The target was the DUF7489 domain-containing protein from Catenulispora, possibly a single domain of it.

Target sequence (residues cited without a prefix): MFSLRRSHRNEAWEGMVVDKKRGMTDGSSMYFYLKVRVSDGSTKRVRVHRDLWKTLEDGDTVVKAAGAEPVKK

Starting antibody Fv (heavy chain H: and light chain L:, each numbered sequentially): VH: QVQLKESGPGLVAPSQSLSITCTVSGLSGGIYIDNWVRQPPGKGLEWLGMIYKNGNTSYNSTLKSRLSISKDNSKSQIFLKMNSLQTIDDARYYCVREYFLLNLLVYWGQGTLVTVSA VL: QAVVTQESALTTSPGETVTLTCRSSTGAVKTGHFANWVQEKPDHLFTGLIGARGRRVPGVPARFSGSLIGDKAALTITGAQTEDEAIYFCALFYDNLWVFGGGTKLTVL

Computed backbone of the complex, before any changes:
């Protein structure tokens, strides 16, 4: 049901949530994303599953291993 | 336990370049980001830029064209270079270690005074 | 570039509670601005106090607390001490840039 963008699947990173957004497609499906300050100096907009999104607050740490979904640290 | 010490030239002639070295000692754990900050005489603090552990940098937008931050991880040193100094660049220059997971500017050096001779 | 604004000076007395504020020209200060509070004492002694989400540096006295109040970040000193007389700077984070406020001189009489 939920999936990461193909270009981001094999990335690994650790970051801090700066902002949370959610939206709706034309078909009324919800999508959920995070704005993340990454420890390498990049900023990422990451689409995540609703369950993870609901557990996070701004300022929380998120870790992504290569080939895995992001998790709350 | 982390200590930072800045070493700079003291006096710089107008239009010349400034080079300052920050040497970090003590145990260094966690994910950190090293920042440069200055304080002109009698004024507040101005953030200059930062360097991440992997070498990625970010700079104050108004000073960006004159700044370069680099580092040597094997010597635990962070470097600031600023070109085209004028008397408005008179300040005490600080290196500051930020801890990423806290988003906190924790350890400050004692700073080095730089004066652009008129 | 954003401008960060603080009170220029405040006066309090030992034992009183005082609150310093930090305002952003871009709008309300949010958690993602990672509000920082830094203390300057003579001679050029800077110490980090409070980071994002009000996180206190270990060893900083518990009387220092950070919060968001209305549209501003706030540093509250509950039961001010004479040694708290200092200049306090806030810093806000905007898209990989830090911006300092002008600093608040706190006098404790």
């Amino acid at each position: 049901m939920f999936s990461l963008r193909r270009s981001h699947r094999n990335e690994a990173w650790e970051g801090m949530v700066v902002d949370k957004k959610r939206g709706m497609t034309d078909g009324s499906s919800m999508y959920f994303y995070l704005k993340v300050r990454v420890s390498d100096g990049s900023t990422k907009r990451v689409r995540v599953h609703r369950d993870l999104w609901k557990t996070l607050e701004d300022g929380d740490t998120v870790v992504k291993a290569a080939g895995a979904e992001p998790v709350k640290k | 336990q982390v200590q930072l010490k800045e070493s700079g030239p003291g006096l710089v002639a107008p239009s010349q370049s400034l080079s300052i070295t920050c040497t970090v000692s003590g145990l260094s754990g966690g994910i950190y980001i090293d920042n440069w900050v200055r304080q002109p005489p009698g004024k507040g603090l101005e953030w200059l830029g930062m360097i991440y552990k992997n070498g990625n940098t970010s700079y104050n937008s108004t000073l960006k064209s004159r700044l370069s931050i680099s580092k040597d991880n094997s010597k635990s040193q962070i470097f600031l270079k600023m070109n085209s100094l004028q008397t408005i660049d008179d300040a005490r220059y600080y290196c500051v270690r930020e801890y990423f997971l806290l988003n906190l500017l924790v350890y400050w050096g004692q700073g080095t005074l730089v004066t652009v001779s008129a | 570039q954003a401008v960060v604004t603080q009170e220029s000076a405040l006066t309090t007395s030992p034992g009183e509670t005082v609150t310093l504020t930090c305002r952003s020209s871009t709008g309300a200060v949010k958690t993602g601005h990672f509000a920082n509070w830094v203390q300057e004492k003579p001679d050029h002694l800077f110490t980090g106090l409070i980071g994002a989400r009000g996180r206190r540096v270990p060893g900083v006295p518990a009387r220092f607390s950070g919060s968001l109040i209305g549209d501003k970040a706030a540093l509250t000193i509950t039961g001010a001490q004479t040694e708290d007389e200092a200049i306090y700077f806030c810093a806000l984070f905007y898209d990989n840039l830090w911006v300092f406020g002008g600093g608040t001189k706190l006098t404790v009489l």

All structures and effects of sequence changes described here were inferred from computational predictions, and none was measured.

## Candidate 1

L:Phe34Leu replaced a CDR-L1 ring that packed against Met16 and Val18 on a target strand. Predicted binding went down, and the starting design was kept. The variant could not be placed reliably on the target. Leucine, although hydrophobic, may have lacked the breadth to cover both residues.

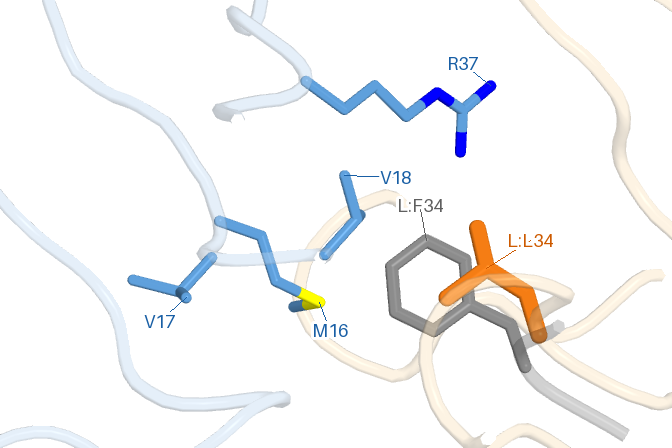
L:Phe34Leu is shown near Met16, Val17, Val18 and Arg37, with the old side chain gray, the new one orange and target residues blue. Dashes in these pictures mark polar contacts in a single prediction; the text counts only contacts that most of the models share.

## Candidate 2

L:Phe34Arg put a charged side chain in place of the same ring over Met16 and Val18. The variant was predicted to underperform the starting design and was dropped. Its binding mode was also unresolved. Together, the two replacements suggested that this nonpolar patch preferred an aromatic face.

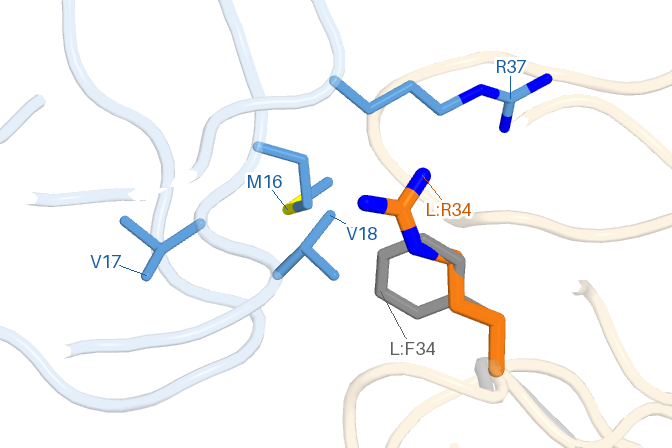
L:Phe34Arg is superposed on the earlier design's pose beside Met16, Val18 and Arg37.

## Candidate 3

L:Phe93Asp replaced a CDR-L3 ring that lay against Arg37. The computed effect on binding was unfavorable, and the replacement was not retained. The aspartate formed a salt bridge with Arg37, and H:Leu101 gained packing on Glu14, Gly15 and Met16. However, Arg37 lost its hydrogen bond to H:Tyr52 and its salt bridge to H:Glu98, while H:Asn54 lost its bond to the Asp40 backbone. The new acid probably competed with the arginine's existing partners.

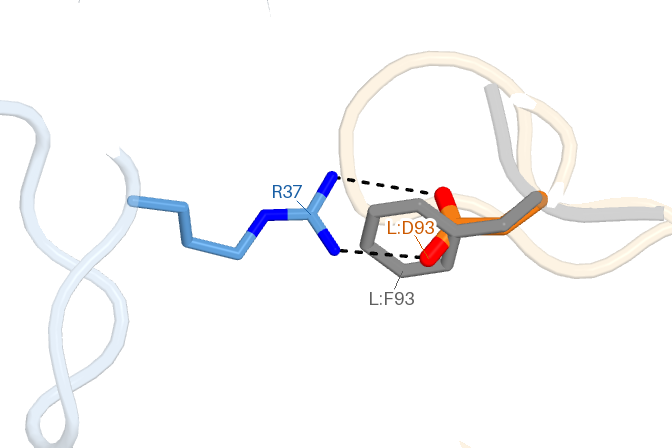
L:Phe93Asp is shown with Arg37, with the old binder superposed on the new pose.

## Candidate 4

L:Asn96Asp altered a CDR-L3 amide that hydrogen-bonded to the backbone of Gly41. Relative to the starting design, it was predicted to disfavor complex formation and was discarded. The aspartate only grazed Arg37 and Gly41. A likely explanation was that asparagine can donate a hydrogen bond to a backbone carbonyl, whereas a carboxylate cannot.

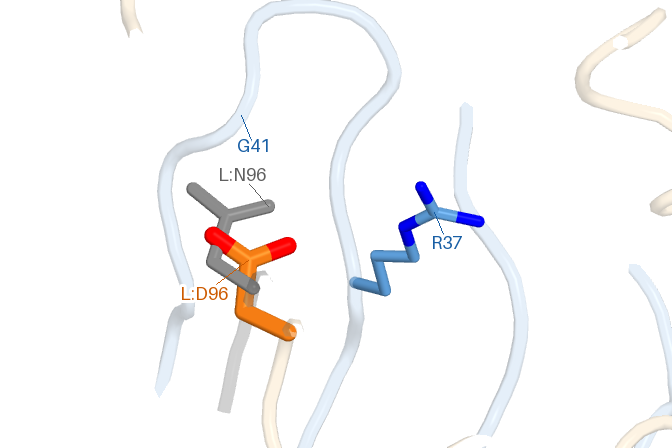
L:Asn96Asp is shown beside Arg37 and Gly41.

## Candidate 5

H:Tyr52Lys replaced a CDR-H2 residue that hydrogen-bonded to Arg37 and packed along the loop segment Ser39, Asp40 and Gly41. Predicted binding fell sharply, so tyrosine stayed. No dependable model of the complex emerged. Lysine presumably lost the ring's flat packing surface and brought a positive charge close to Arg37.

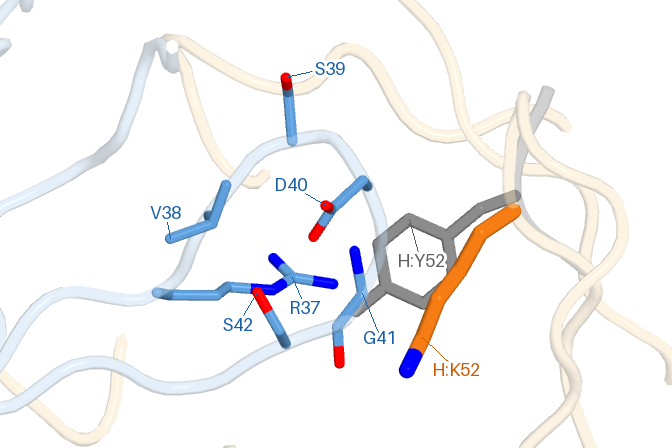
H:Tyr52Lys is superposed on the earlier design's pose beside target residues Arg37 to Ser42.

## Candidate 6

L:Arg53Lys changed a CDR-L2 residue that formed salt bridges with Glu57 and Asp60 and rested on Gly59. With it in place, the binder was predicted to outbind the starting design and became the best design so far. Lysine kept the Asp60 salt bridge and Gly59 packing but lost the bridge to Glu57. The contacts did not explain the gain, although a slimmer cation may have fitted this acidic turn more easily.

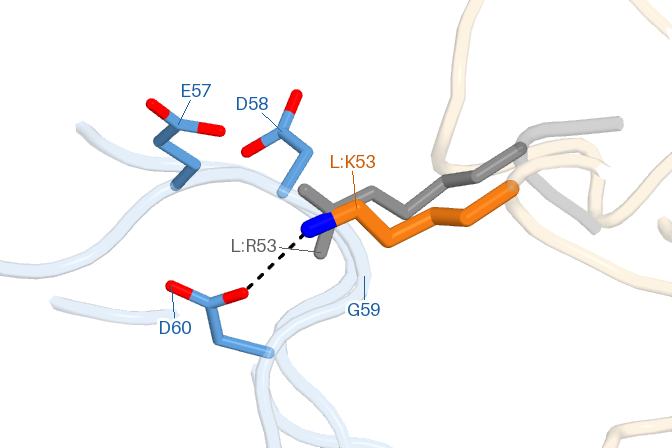
L:Arg53Lys is shown with Glu57, Asp58, Gly59 and Asp60.

## Candidate 7

H:Ile33Val shortened a CDR-H1 side chain that made only marginal contact with Arg37. The predicted effect on binding was favorable, and it was carried forward alongside L:Arg53Lys. Valine was similarly peripheral to Arg37, so direct contacts offered no explanation.

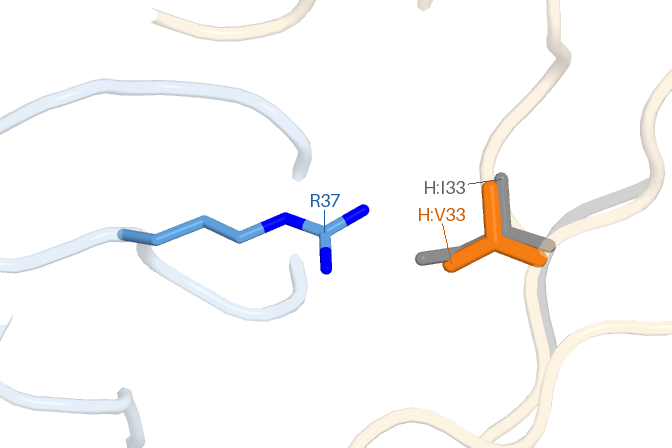
H:Ile33Val is shown near Arg37.

## Candidate 8

H:Tyr52Trp enlarged the ring that bonded to Arg37 and lay along Ser39 to Gly41. Relative to the best design so far, it was predicted to disfavor complex formation strongly and was rejected. As with lysine, the binding geometry remained uncertain. Aromatic character alone appeared insufficient, perhaps because the site required both the dimensions and the hydroxyl of tyrosine.

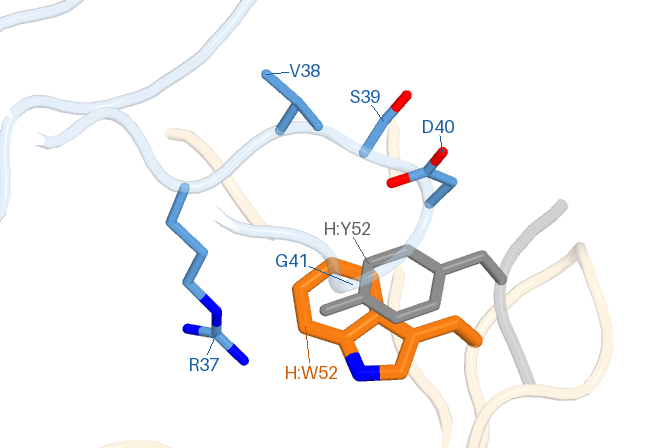
H:Tyr52Trp is shown near Arg37, Val38, Ser39, Asp40 and Gly41.

## Candidate 9

This candidate combined the reversion H:Val33Ile with H:Phe100Leu and H:Leu101Phe in CDR-H3. H:Phe100 had packed across Gly15, Met16, Arg37, Val38 and Ser39, whereas H:Val33 merely brushed Arg37 and H:Leu101 lightly touched Glu14, Met16, Thr61 and Lys73. Predicted binding dropped steeply, and none of the three was kept. The complex could not be modelled with confidence. Loss of the broad H:Phe100 contact was a plausible cause, but it was not separated from the added bulk at H:101 or the reversal of an earlier gain.

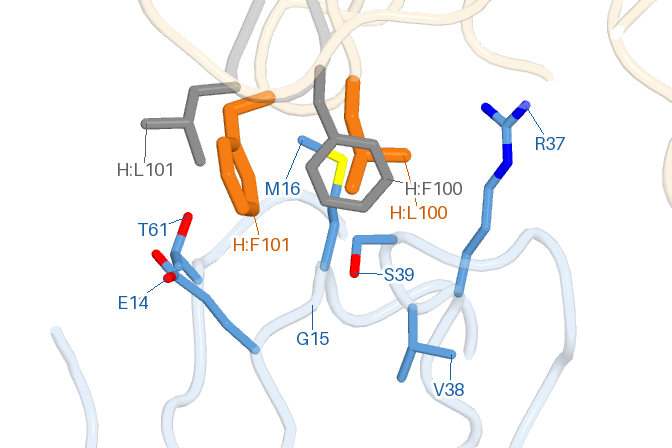
H:Phe100Leu and H:Leu101Phe are shown near Glu14, Met16, Arg37, Ser39 and Thr61.

## Candidate 10

L:Phe93Gln substituted a neutral polar side chain for the ring against Arg37. The variant was predicted to underperform the best design so far by a wide margin and was set aside. Glutamine hydrogen-bonded to Arg37, H:Ile31 gained packing on Glu14, and H:Leu101 did so on Glu14 and Gly15. Yet the bonds from H:Tyr52, H:Asn54 and H:Glu98 that had vanished with aspartate were lost again. A polar partner here, charged or not, seemed to disturb the heavy chain's hold on Arg37 and the adjoining loop.

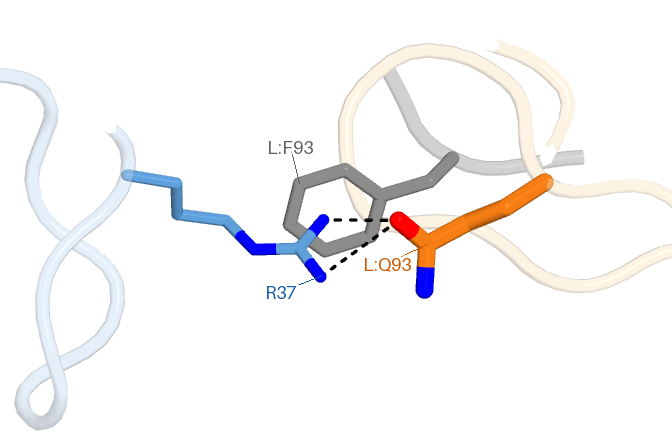
L:Phe93Gln is shown with Arg37.

## Candidate 11

H:Leu101His, H:Asn103Gly and L:Thr31Lys were introduced together. H:Leu101 had lain loosely near Glu14, Met16, Thr61 and Lys73, H:Asn103 had packed on Met16, and L:Thr31 in CDR-L1 had packed on Asp58. The combined effect on predicted binding was favorable, and all three entered the best design so far.

H:His101 packed against and hydrogen-bonded to both Glu14 and Thr61. L:Lys31 kept the Asp58 contact and added a salt bridge to Glu57. H:Gly103 scarcely reached Met16, while L:Phe34 regained packing on that methionine and L:Lys53 packed on Glu57. Better polar and charge complementarity probably contributed, but no single replacement could be credited.

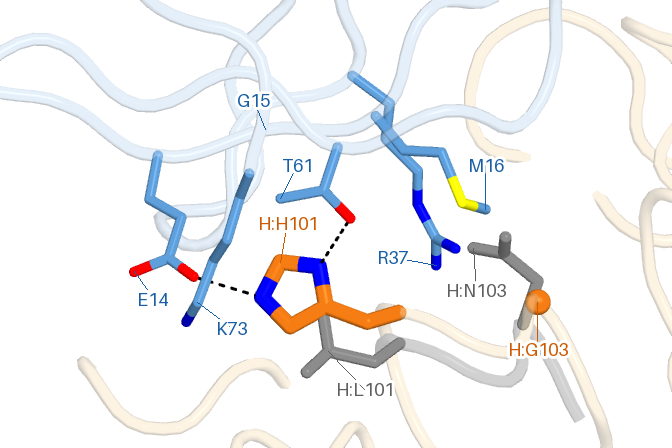
H:Leu101His and H:Asn103Gly are shown near Glu14, Met16, Arg37, Thr61 and Lys73.

## Candidate 12

H:Asn54Ser shortened a CDR-H2 residue that packed on Asp40 and hydrogen-bonded to its backbone. It was predicted to leave complex formation essentially unaffected, and asparagine was retained. Serine reproduced both contacts, suggesting that either small polar side chain could serve.

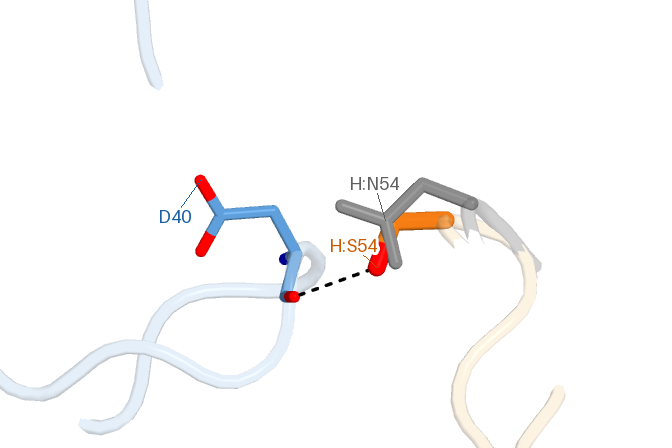
H:Asn54Ser is shown with Asp40.

## Candidate 13

L:Gly32Tyr added a large side chain at a CDR-L1 position in slight contact with Val18 and Asp58. Predicted binding went down substantially, and glycine was kept. The tyrosine packed on both residues, so the contacts alone did not account for the decline. The ring may have crowded the interface, or the loop may have needed a backbone conformation accessible to glycine.

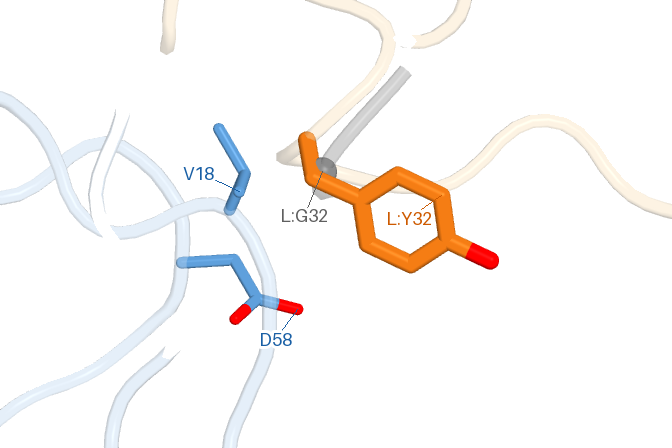
L:Gly32Tyr is shown with Val18 and Asp58.

## Candidate 14

L:Phe93Leu exchanged the ring against Arg37 for an aliphatic side chain. The variant was predicted to roughly match the best design so far and did not displace it. Leucine still packed on Arg37, and the heavy-chain bonds survived. L:Phe34 also gained contact with Gly59, and L:Asn96 gained a hydrogen bond to Arg37. Set against aspartate and glutamine, this suggested that the position needed nonpolar packing but not necessarily a ring.

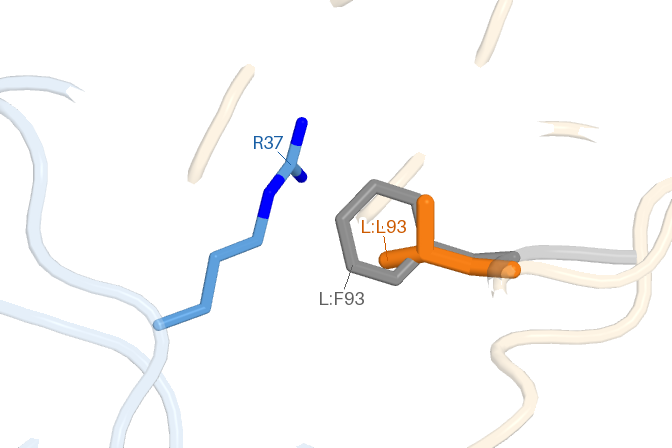
L:Phe93Leu is shown with Arg37.

## Candidate 15

This candidate combined H:Tyr52Phe, H:Asn54Ser and H:Val106Glu. H:Tyr52 had bonded to Arg37 and packed on Ser39 to Gly41, H:Asn54 had engaged Asp40, and H:Val106 in CDR-H3 had no persistent target contact. The computed effect on binding was unfavorable, and the set was not adopted.

Phenylalanine preserved the packing but could not hydrogen-bond to Arg37. Serine maintained the Asp40 contacts, and glutamate made no stable contact. L:Lys53 also lost its packing on Glu57, and L:Arg55 lost a hydrogen bond to the Gly59 backbone. Because H:Asn54Ser alone had been neutral, the missing hydroxyl was a likely cause, although an indirect effect of H:Val106Glu could not be excluded.

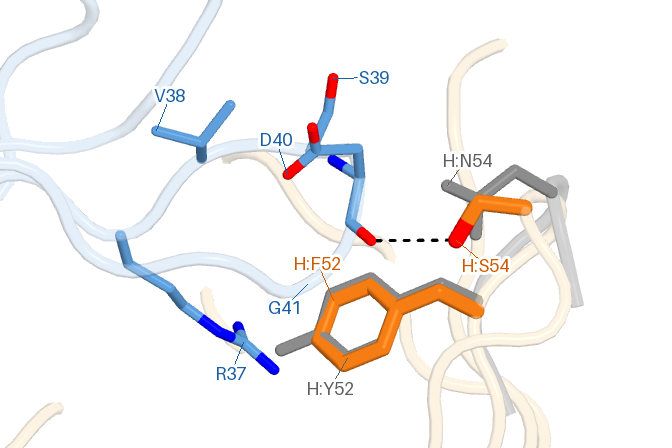
H:Tyr52Phe and H:Asn54Ser are shown with Arg37, Val38, Ser39, Asp40 and Gly41.

## Final design and target preferences

Candidate 11 was the best design overall, carrying H:Ile33Val, H:Leu101His, H:Asn103Gly, L:Thr31Lys and L:Arg53Lys. It was predicted to bind far better than the starting design, and its interface was modelled with confidence.

Final sequence: VH: QVQLKESGPGLVAPSQSLSITCTVSGLSGGIYVDNWVRQPPGKGLEWLGMIYKNGNTSYNSTLKSRLSISKDNSKSQIFLKMNSLQTIDDARYYCVREYFHLGLLVYWGQGTLVTVSA VL: QAVVTQESALTTSPGETVTLTCRSSTGAVKKGHFANWVQEKPDHLFTGLIGAKGRRVPGVPARFSGSLIGDKAALTITGAQTEDEAIYFCALFYDNLWVFGGGTKLTVL

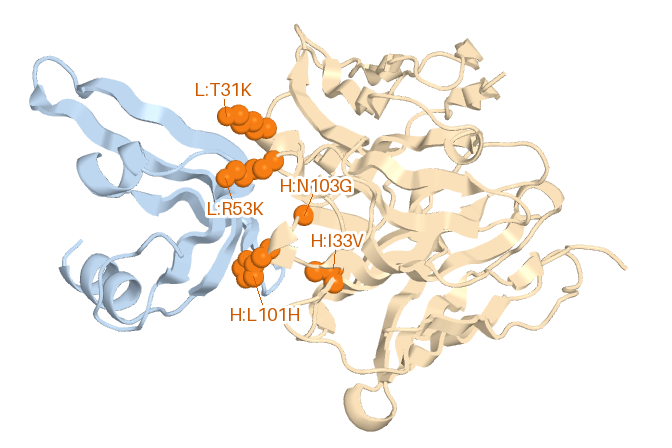
The whole final complex is shown with the target pale blue, the binder pale orange and side chains that differ from the start as orange spheres.

The predictions favored an interface centered on Arg37, held by the H:Glu98 salt bridge and the H:Tyr52 hydrogen bond and flanked by H:Phe100 and a nonpolar residue, phenylalanine or leucine, at L:93. Backbone groups of Asp40 and Gly41 suited small neutral hydrogen-bonding residues, namely asparagine or serine at H:54 and asparagine at H:56 and L:96. Met16 and Val18 favored the ring of L:Phe34, while L:Asp95 paired with Lys35.

The acidic stretch from Glu57 to Asp60 suited lysine at L:53, and valine was preferred to isoleucine at H:33. Lysine at L:31, histidine at H:101 facing Glu14 and Thr61, and glycine at H:103 were supported only as a group. The predictions argued against polar residues at L:93, an acid at L:96, bulk at L:32, and replacement of H:Tyr52 or L:Phe34, and less conclusively against removing the H:Phe100 ring.